The surface covered by this nanobody lay on a WYL domain-containing protein from Oscillatoriales. One helix offered two lysines and a glutamate beside a small hydrophobic patch, and the end of a neighboring helix ran into a loop with backbone groups open to hydrogen bonding. All structures and binding effects here were computed, not measured, and may be mistaken.

The target sequence was: MFNEKTIEKIRASIFIALGDKDFFTRSQLLEALNRTGLKISSSQFTRDVELLSQCNIKGFTHFKYDKGYDRKSCEAMIAYRSLATSRGRAQAVYHLNTIIDLLEDNDNEQRSDYTTIECEATTVC

The starting nanobody was: QVQLVESGGGLVRTGGSLRLSCAASGSLSGDLYFKWYRQAPGLQREWIATITDEGNTSYASSVEGRFTGSRENEETVYLYLNNLEPEDTAVYYCEVFDIRTLRSYWGQGTQVTVSS

Backbone model:
Amino acid sequence: MFNEKTIEKIRASIFIALGDKDFFTRSQLLEALNRTGLKISSSQFTRDVELLSQCNIKGFTHFKYDKGYDRKSCEAMIAYRSLATSRGRAQAVYHLNTIIDLLEDNDNEQRSDYTTIECEATTVC
Amino acid sequence: QVQLVESGGGLVRTGGSLRLSCAASGSLSGDLYFKWYRQAPGLQREWIATITDEGNTSYASSVEGRFTGSRENEETVYLYLNNLEPEDTAVYYCEVFDIRTLRSYWGQGTQVTVSS
């Protein structure tokens, strides 16, 4: 269960990291994460990308060989890392699609699709 | 209504150390990120450190390993500058970022001068 402060912190991180940009290279997104206090190593970044690719995360598009990330992919990466840092990996993966839905809505409409937040069986976090 | 006070700047020899502080007061939510920047003469302002509301820290590569940020409490942070070099000479600025309102507040800056 996520409180309003958790959503506020994720929204703030996205705002700080991305500003008005819609596309980031790997190095640009790593630097943006660093500036928000969500610093991770290059190898951890790769593991985050692989994990999100395997977990059917809404809006996330993995571009082979680090060609870059569109805005929705950047938002998913930031939300995931923020949740993983505060709540641990398992909780972050479990709730990420619900959090993404909440971030897209200014109105706090309930979405009854948490049955779709299960990762594939091979991606146990 | 929000006030920021940076302090701790001064003149120091190469290899020396300083501690900068940043204290915020006024109408803030209490969930504050602190960020340190510096601006050398003729250059653009450079981000150098972030201290989150929970006390986590991150640094620009140019200062990592030499500078350390810490959080004293909800309103006050420090930046420890070690092994200073002449190229660290700059005005150092603190930014308080309120994560609820997405507003930033800036101090006046504190001068750090590193002599040979």

Numbering ran sequentially along each chain, without an antibody scheme. At the start, the binder's Asp31, Asp53 and Glu54 formed salt bridges with target Lys5 or Lys9, while its CDR3 loop covered target Ala12, Phe15 and Ile16. CDR2 and the framework met the target's stretch from Asn34 to Lys39. Each mutant was built on the best design so far, the working design, and compared with it.

Gly30Ser, in CDR1, was strongly disfavored by the calculation. Binder Gly30 had made no lasting contact with the target, yet with serine there the complex could not be modelled reliably. The contacts did not explain this result, and the starting sequence remained the working design.

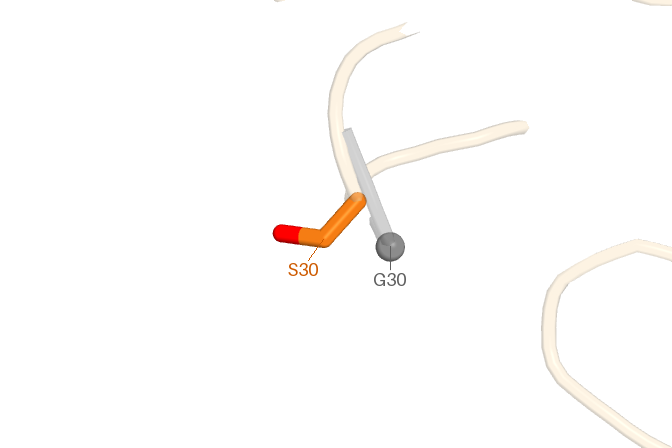
Gly30Ser is shown with the old residue gray and the new orange; target residues, blue in the close-ups, are too distant to appear here. Each close-up shows one of several predicted models, with close polar atoms joined by dashes; the discussion ignores those that don't recur across predictions.

Tyr33Phe in CDR1, with Thr52Asn and Ser58Gly in CDR2, was computed to be favorable. Binder Tyr33 had only grazed the target, whereas phenylalanine, lacking the hydroxyl, settled against target Ile16 and Thr36. The longer amide of Asn52 made a hydrogen bond to the backbone of target Thr36, which threonine had scarcely reached. Gly58 gave up serine's hydrogen bond to the backbone of target Asn34, but binder Thr50 gained packing against target Arg35 and Thr36, and binder Asn56 against target Gly37. A closer fit around the helix end probably outweighed the lost bond, although no single mutation could be credited. All three were carried forward.

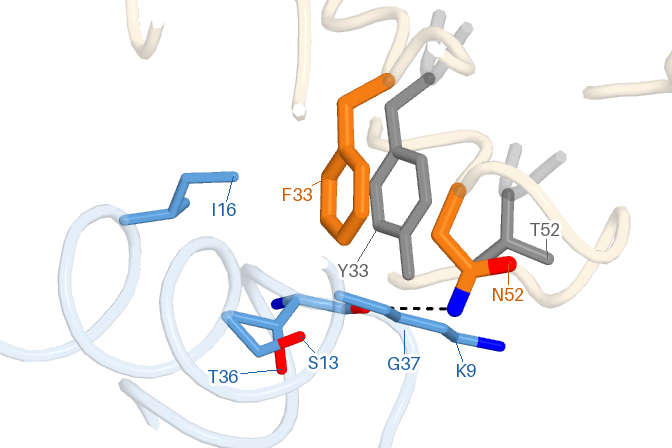
Tyr33Phe and Thr52Asn are shown with target Lys9, Ser13, Ile16, Thr36 and Gly37.

Together, Asp31Asn and Asp53Glu were predicted to be severely damaging. Binder Asp31 had paired with target Lys5, and binder Asp53 with target Lys9, but the mutant had no dependable binding position. One mutation removed a charge and the other pushed a charge farther out, so either could have upset the pairing. Both aspartates stayed.

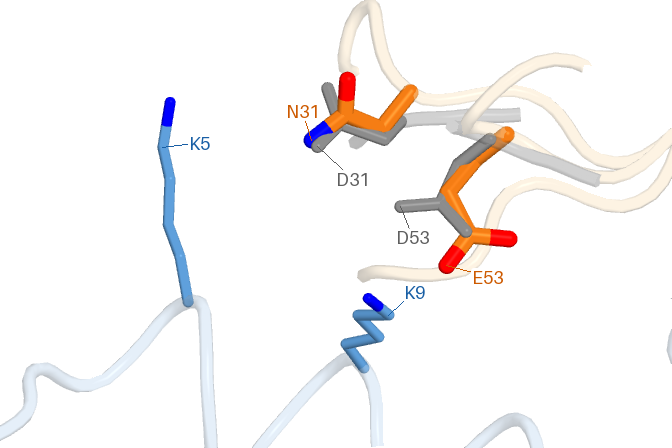
Asp31Asn and Asp53Glu appear beside target Lys5 and Lys9.

The calculation heavily disfavored Thr50Asn. This CDR2 threonine had hydrogen-bonded to the backbone of target Arg35 while resting against Arg35 and Thr36. Asparagine can also form hydrogen bonds, but it yielded no convincing complex, which suggested that threonine's compact, branched shape mattered as well. Threonine was retained.

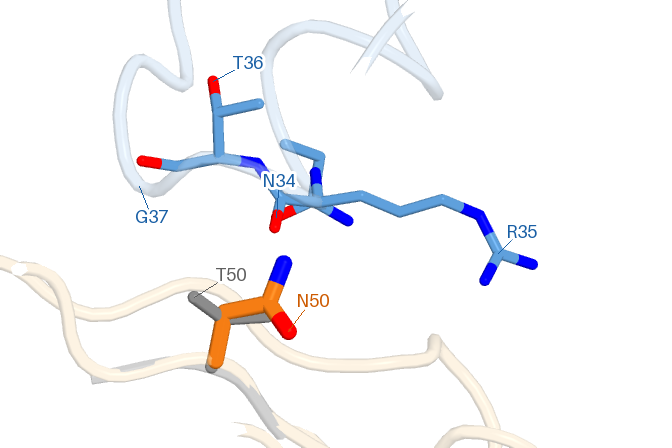
Thr50Asn is laid onto the earlier design's pose, with target Asn34, Arg35, Thr36 and Gly37.

In CDR3, Ile99Thr was computed to be highly unfavorable. The isoleucine had lain against target Lys9 and Ala12, and with threonine the binder's placement became uncertain. A hydroxyl was probably a poor partner for alanine's methyl group and the hydrocarbon stem of lysine. The mutation was dropped.

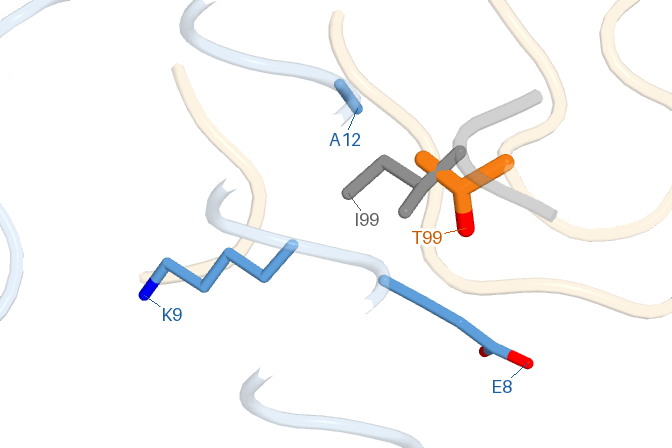
Ile99Thr is overlaid on the earlier pose near target Glu8, Lys9 and Ala12.

The mutant combining Glu54Leu, Gly58Ile and Arg100Ala was predicted to be very damaging. It removed the side chains behind two salt bridges, binder Glu54 to target Lys9 and binder Arg100 to target Glu8, and added bulk where glycine had skimmed target Asn34 and Gly37. No reliable complex emerged. Lost charge pairing and crowding were both plausible causes, and none of the mutations was kept.

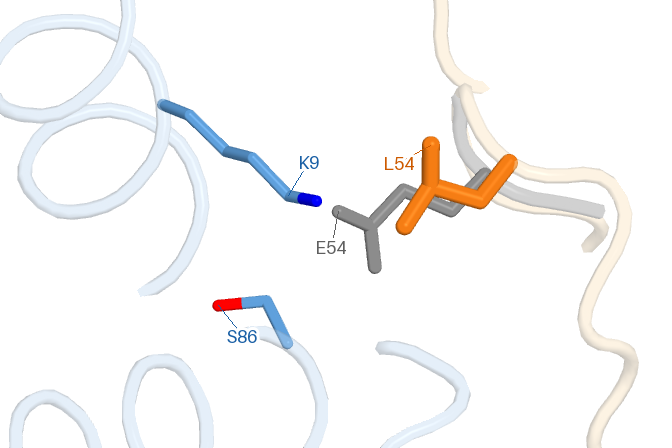
Glu54Leu is placed on the earlier pose, with target Lys9 and Ser86.

Phe33Asn was sharply disfavored by the calculation. The ring had spanned target Ile16 and Thr36, and its small polar replacement left the binder without a well-defined position. Because this mutation came alone, it suggested that nonpolar packing here helped seat the nanobody. Phe33 stayed.

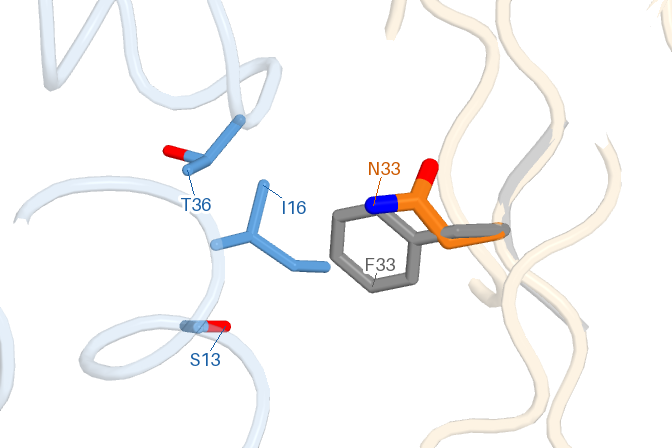
Phe33Asn is superimposed on the earlier pose beside target Ser13, Ile16 and Thr36.

Two CDR3 mutations, Phe97Val and Ile99Val, were jointly predicted to be advantageous. Binder Phe97 had touched target Phe15 and Ile16, and valine kept only the Ile16 contact. Binder Val99 preserved the packing against target Lys9 and Ala12 and added Glu8. Smaller side chains that were still hydrophobic may have let the loop fit the helix more comfortably, though their separate contributions were unknown. Both valines entered the working design.

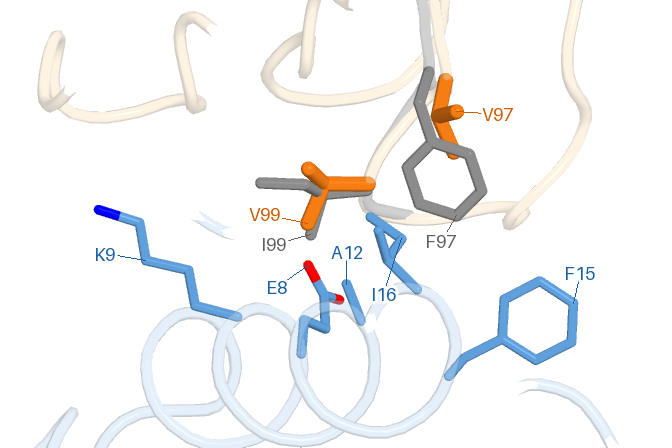
Phe97Val and Ile99Val are shown with target Glu8, Lys9, Ala12, Phe15 and Ile16.

Pairing Phe33Arg with Val97Phe was computed to be strongly unfavorable. Both original side chains had leaned on target Ile16, and the mutant could not be placed with confidence. Earlier designs had accommodated Phe97, so a charged arginine beside that hydrophobic target residue was the likelier cause, although it was not tested alone. The pair was discarded.

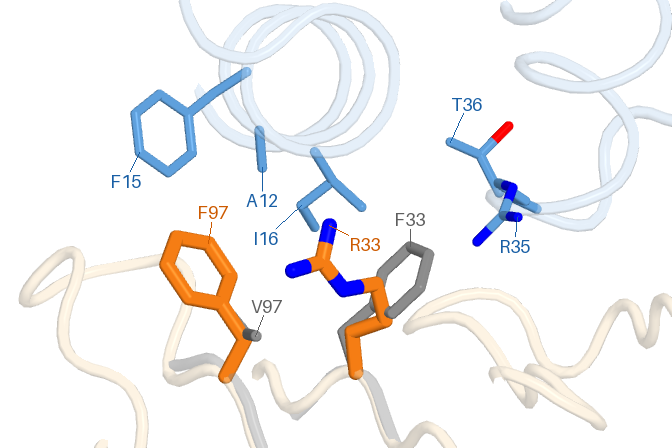
Phe33Arg and Val97Phe are laid onto the earlier pose, with target Ala12, Phe15, Ile16, Arg35 and Thr36.

The calculation favored Glu54Asp, in CDR2. Glutamate and aspartate each formed a salt bridge with target Lys9, so the contacts alone did not account for the gain. Aspartate is one methylene shorter and may have held the same charge in place with less flexibility to lose. Asp54 was carried forward.

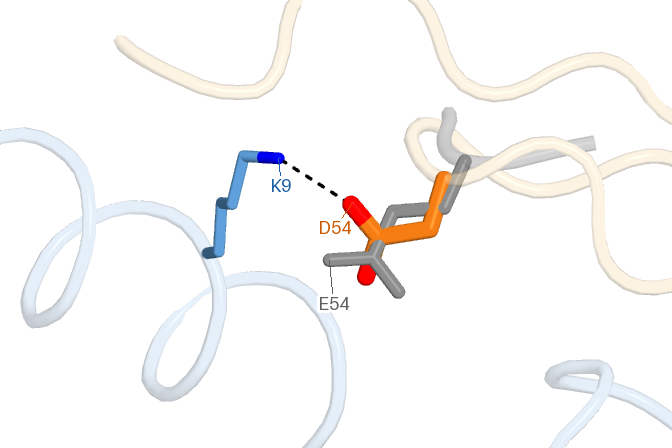
Glu54Asp appears next to target Lys9.

Thr50Asn, Gly58Gln and Tyr59Phe together were predicted to be severely damaging. Binder Thr50 had bonded to the backbone of target Arg35, binder Gly58 had brushed target Asn34 and Gly37, and binder Tyr59 had bonded to target Asn34 through its own backbone. The mutant gave no trustworthy complex and was set aside. Thr50Asn had already had that effect alone, so little could be learned about its companions.

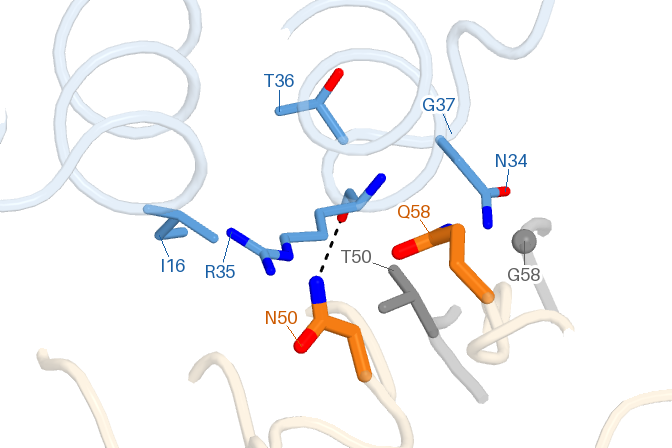
Thr50Asn and Gly58Gln are shown with target Ile16 and Asn34 through Gly37.

The combination of Gly30Ser, Val97Ile and Val99Ile was predicted to be tolerated, with essentially no change. Binder Ile97 still met target Ile16, and binder Ile99 kept target Lys9 and Ala12 but not Glu8. Elsewhere, binder Asp53 lost its packing against target Lys9, and binder Arg100 its salt bridge with target Glu8. Ser30 made no stable contact, and its harmlessness here suggested that its earlier penalty depended on the surrounding sequence. With nothing gained, the working design stood.

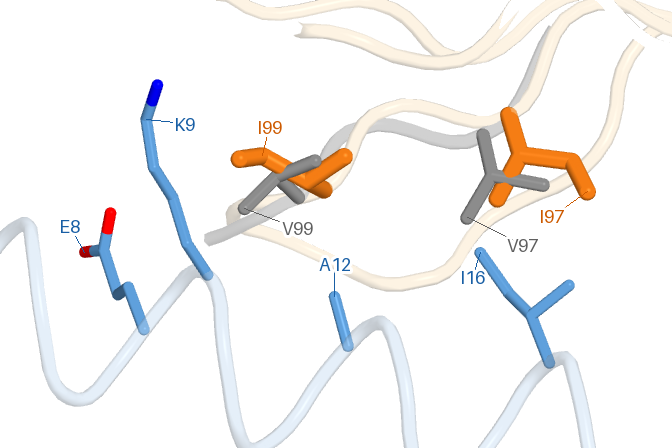
Val97Ile and Val99Ile appear with target Glu8, Lys9, Ala12 and Ile16.

Asn56Lys, in CDR2, was computed to be unfavorable. Both side chains rested against target Gly37, so no lost contact explained the decline. An added positive charge may have been unwelcome on a target surface already rich in basic residues. Asparagine was kept.

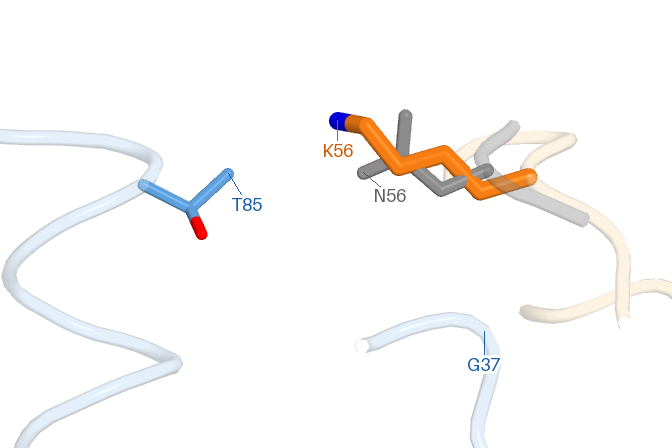
Asn56Lys is shown near target Gly37 and Thr85.

Asn52Thr with Leu102Tyr was heavily disfavored by the calculation. Binder Asn52 had supplied the hydrogen bond to the backbone of target Thr36, and Leu102 in CDR3 had covered target Ala12 and Phe15. With the amide gone and a larger ring replacing leucine, no clear binding arrangement was found. The two effects could not be separated, and neither mutation was adopted.

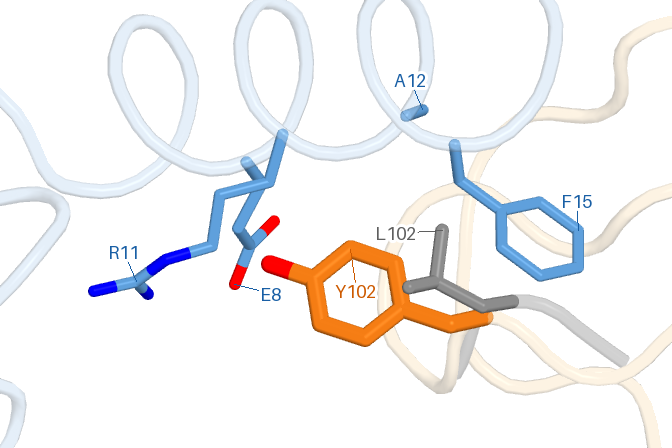
Leu102Tyr is shown with target Glu8, Arg11, Ala12 and Phe15.

A mutant carrying Phe33Trp, Thr57Lys and Val99Ile was computed to be highly unfavorable. Tryptophan kept the contacts with target Ile16 and Thr36 and added Ser13. Binder position 57 remained at the fringe of target Gly37, and binder Ile99 again lacked the contact with target Glu8. Since Ile99 had been tolerated before, the bulkier ring or the new positive charge seemed more likely responsible. The working design was unchanged.

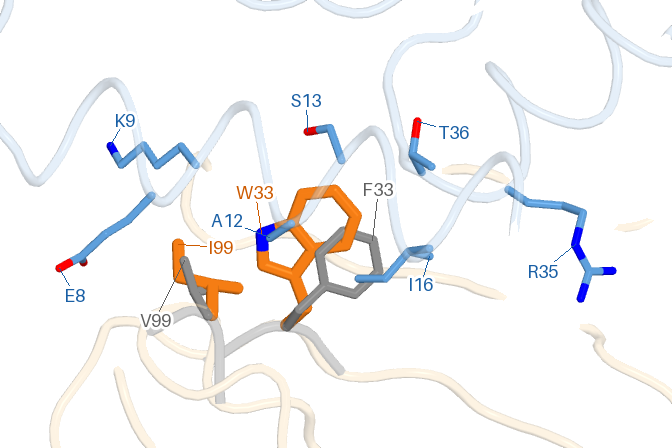
Phe33Trp and Val99Ile appear among target Glu8, Lys9, Ala12, Ser13, Ile16 and Thr36.

The calculation disfavored the trio Lys35Arg, Asp54Asn and Arg100Val. Binder position 35 made only glancing contact before and after. Neutral Asn54 lost the salt bridge to target Lys9, and Val100 lost the one to target Glu8. Packing by binder Asp53 and Val99 against those respective target residues also disappeared. Weaker charge pairing was a reasonable explanation, and the mutant was not kept.

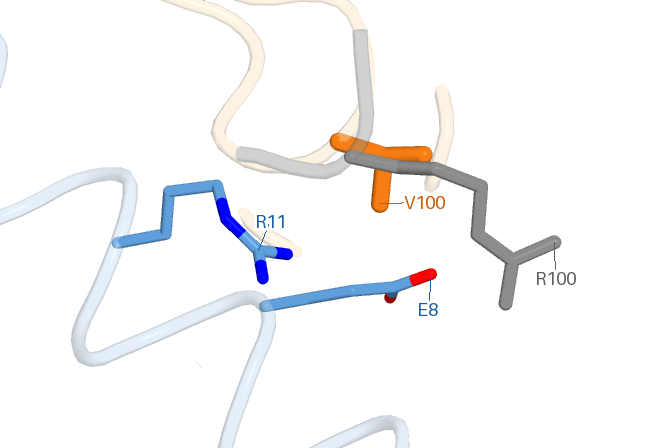
Arg100Val is shown beside target Glu8 and Arg11.

Asp31Ser plus Leu102Tyr was predicted to be very damaging. Binder Asp31 had by now bridged both Lys5 and Lys9 of the target, and serine held neither. Target Lys9 also lost its salt bridge with binder Asp53 and its packing with binder Val99. Tyrosine retained leucine's partners and added target Arg11. The disrupted lysine contacts offered the simplest explanation, though Tyr102 could have contributed. Both mutations were left behind.

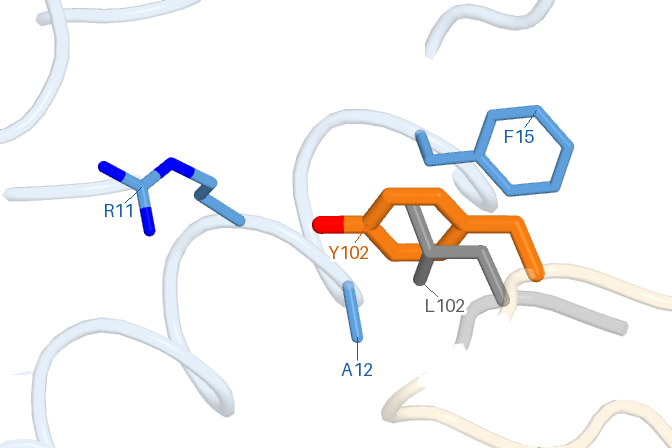
Leu102Tyr appears with target Arg11, Ala12 and Phe15.

Within CDR2, Asn52Asp, Asp53Ser and Asn56Glu were together computed to be strongly unfavorable. Asp52 formed a salt bridge with target Lys9 in place of the hydrogen bond to the backbone of target Thr36, while Ser53 gave up aspartate's bridge and hardly reached that lysine. Glu56 stayed against target Gly37. Binder Phe33 and Asp54 gained packing against target Lys9, and binder Val99 lost it. Moving the acid by one position apparently failed to replace the original interactions, and the mutant was rejected.

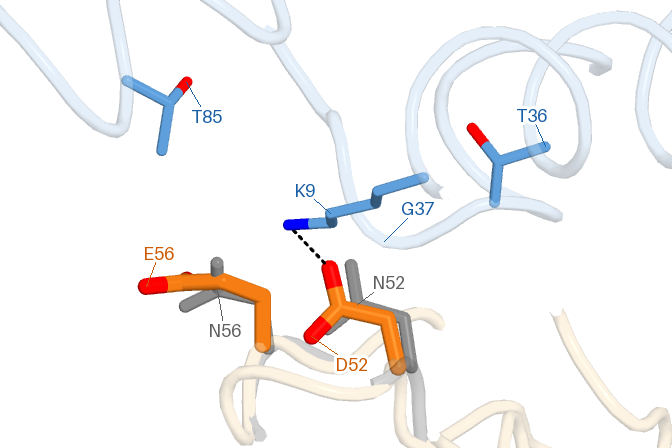
Asn52Asp and Asn56Glu are shown with target Lys9, Thr36, Gly37 and Thr85.

The best design overall therefore carried Tyr33Phe, Thr52Asn, Glu54Asp, Ser58Gly, Phe97Val and Ile99Val. The calculation favored it greatly over the start, and its interface was modelled with confidence.

Its sequence was: QVQLVESGGGLVRTGGSLRLSCAASGSLSGDLFFKWYRQAPGLQREWIATINDDGNTGYASSVEGRFTGSRENEETVYLYLNNLEPEDTAVYYCEVVDVRTLRSYWGQGTQVTVSS

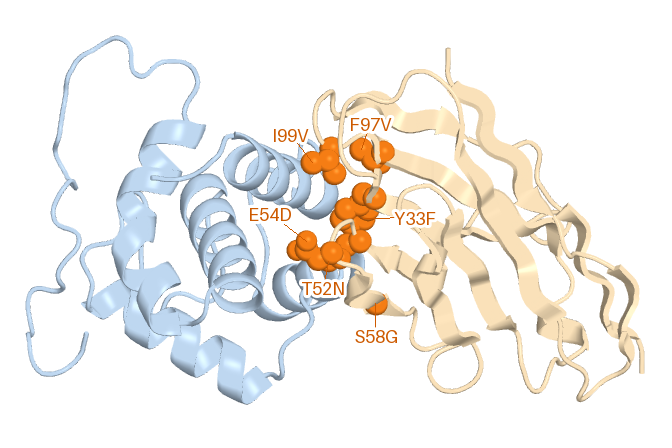
The whole final complex is shown with the target pale blue, the binder pale orange and the side chains that differ from the start as orange spheres.

Taken together, the predictions favored a binder that matched the charges on the target's lysine-bearing helix. Aspartates at binder positions 31, 53 and 54 gathered around target Lys9, with Asp31 also reaching target Lys5, and binder Arg100 answered target Glu8. Mutants that neutralized these binder residues were all disfavored, though each carried other mutations too.

Over target Ala12, Phe15 and Ile16, the predictions preferred hydrophobic side chains of fitting size: Phe33, Val97, Val99 and Leu102 on the binder, with isoleucine tolerated at 97 and 99. At the neighboring helix end, they favored binder Thr50 and Asn52 bonding to the target's backbone, alongside a neutral Asn56 and a small residue at 58. Binder Trp47, the Tyr59 backbone and Glu64 added contacts with target Arg35, Asn34 and Lys39, respectively, but were never tested individually.

The clearest things to avoid, by these predictions, were small polar side chains at binder positions 33 and 99, asparagine at 50 and lysine at 56. Combined mutants also cast doubt on arginine or tryptophan at 33, bulk at 58 and tyrosine at 102.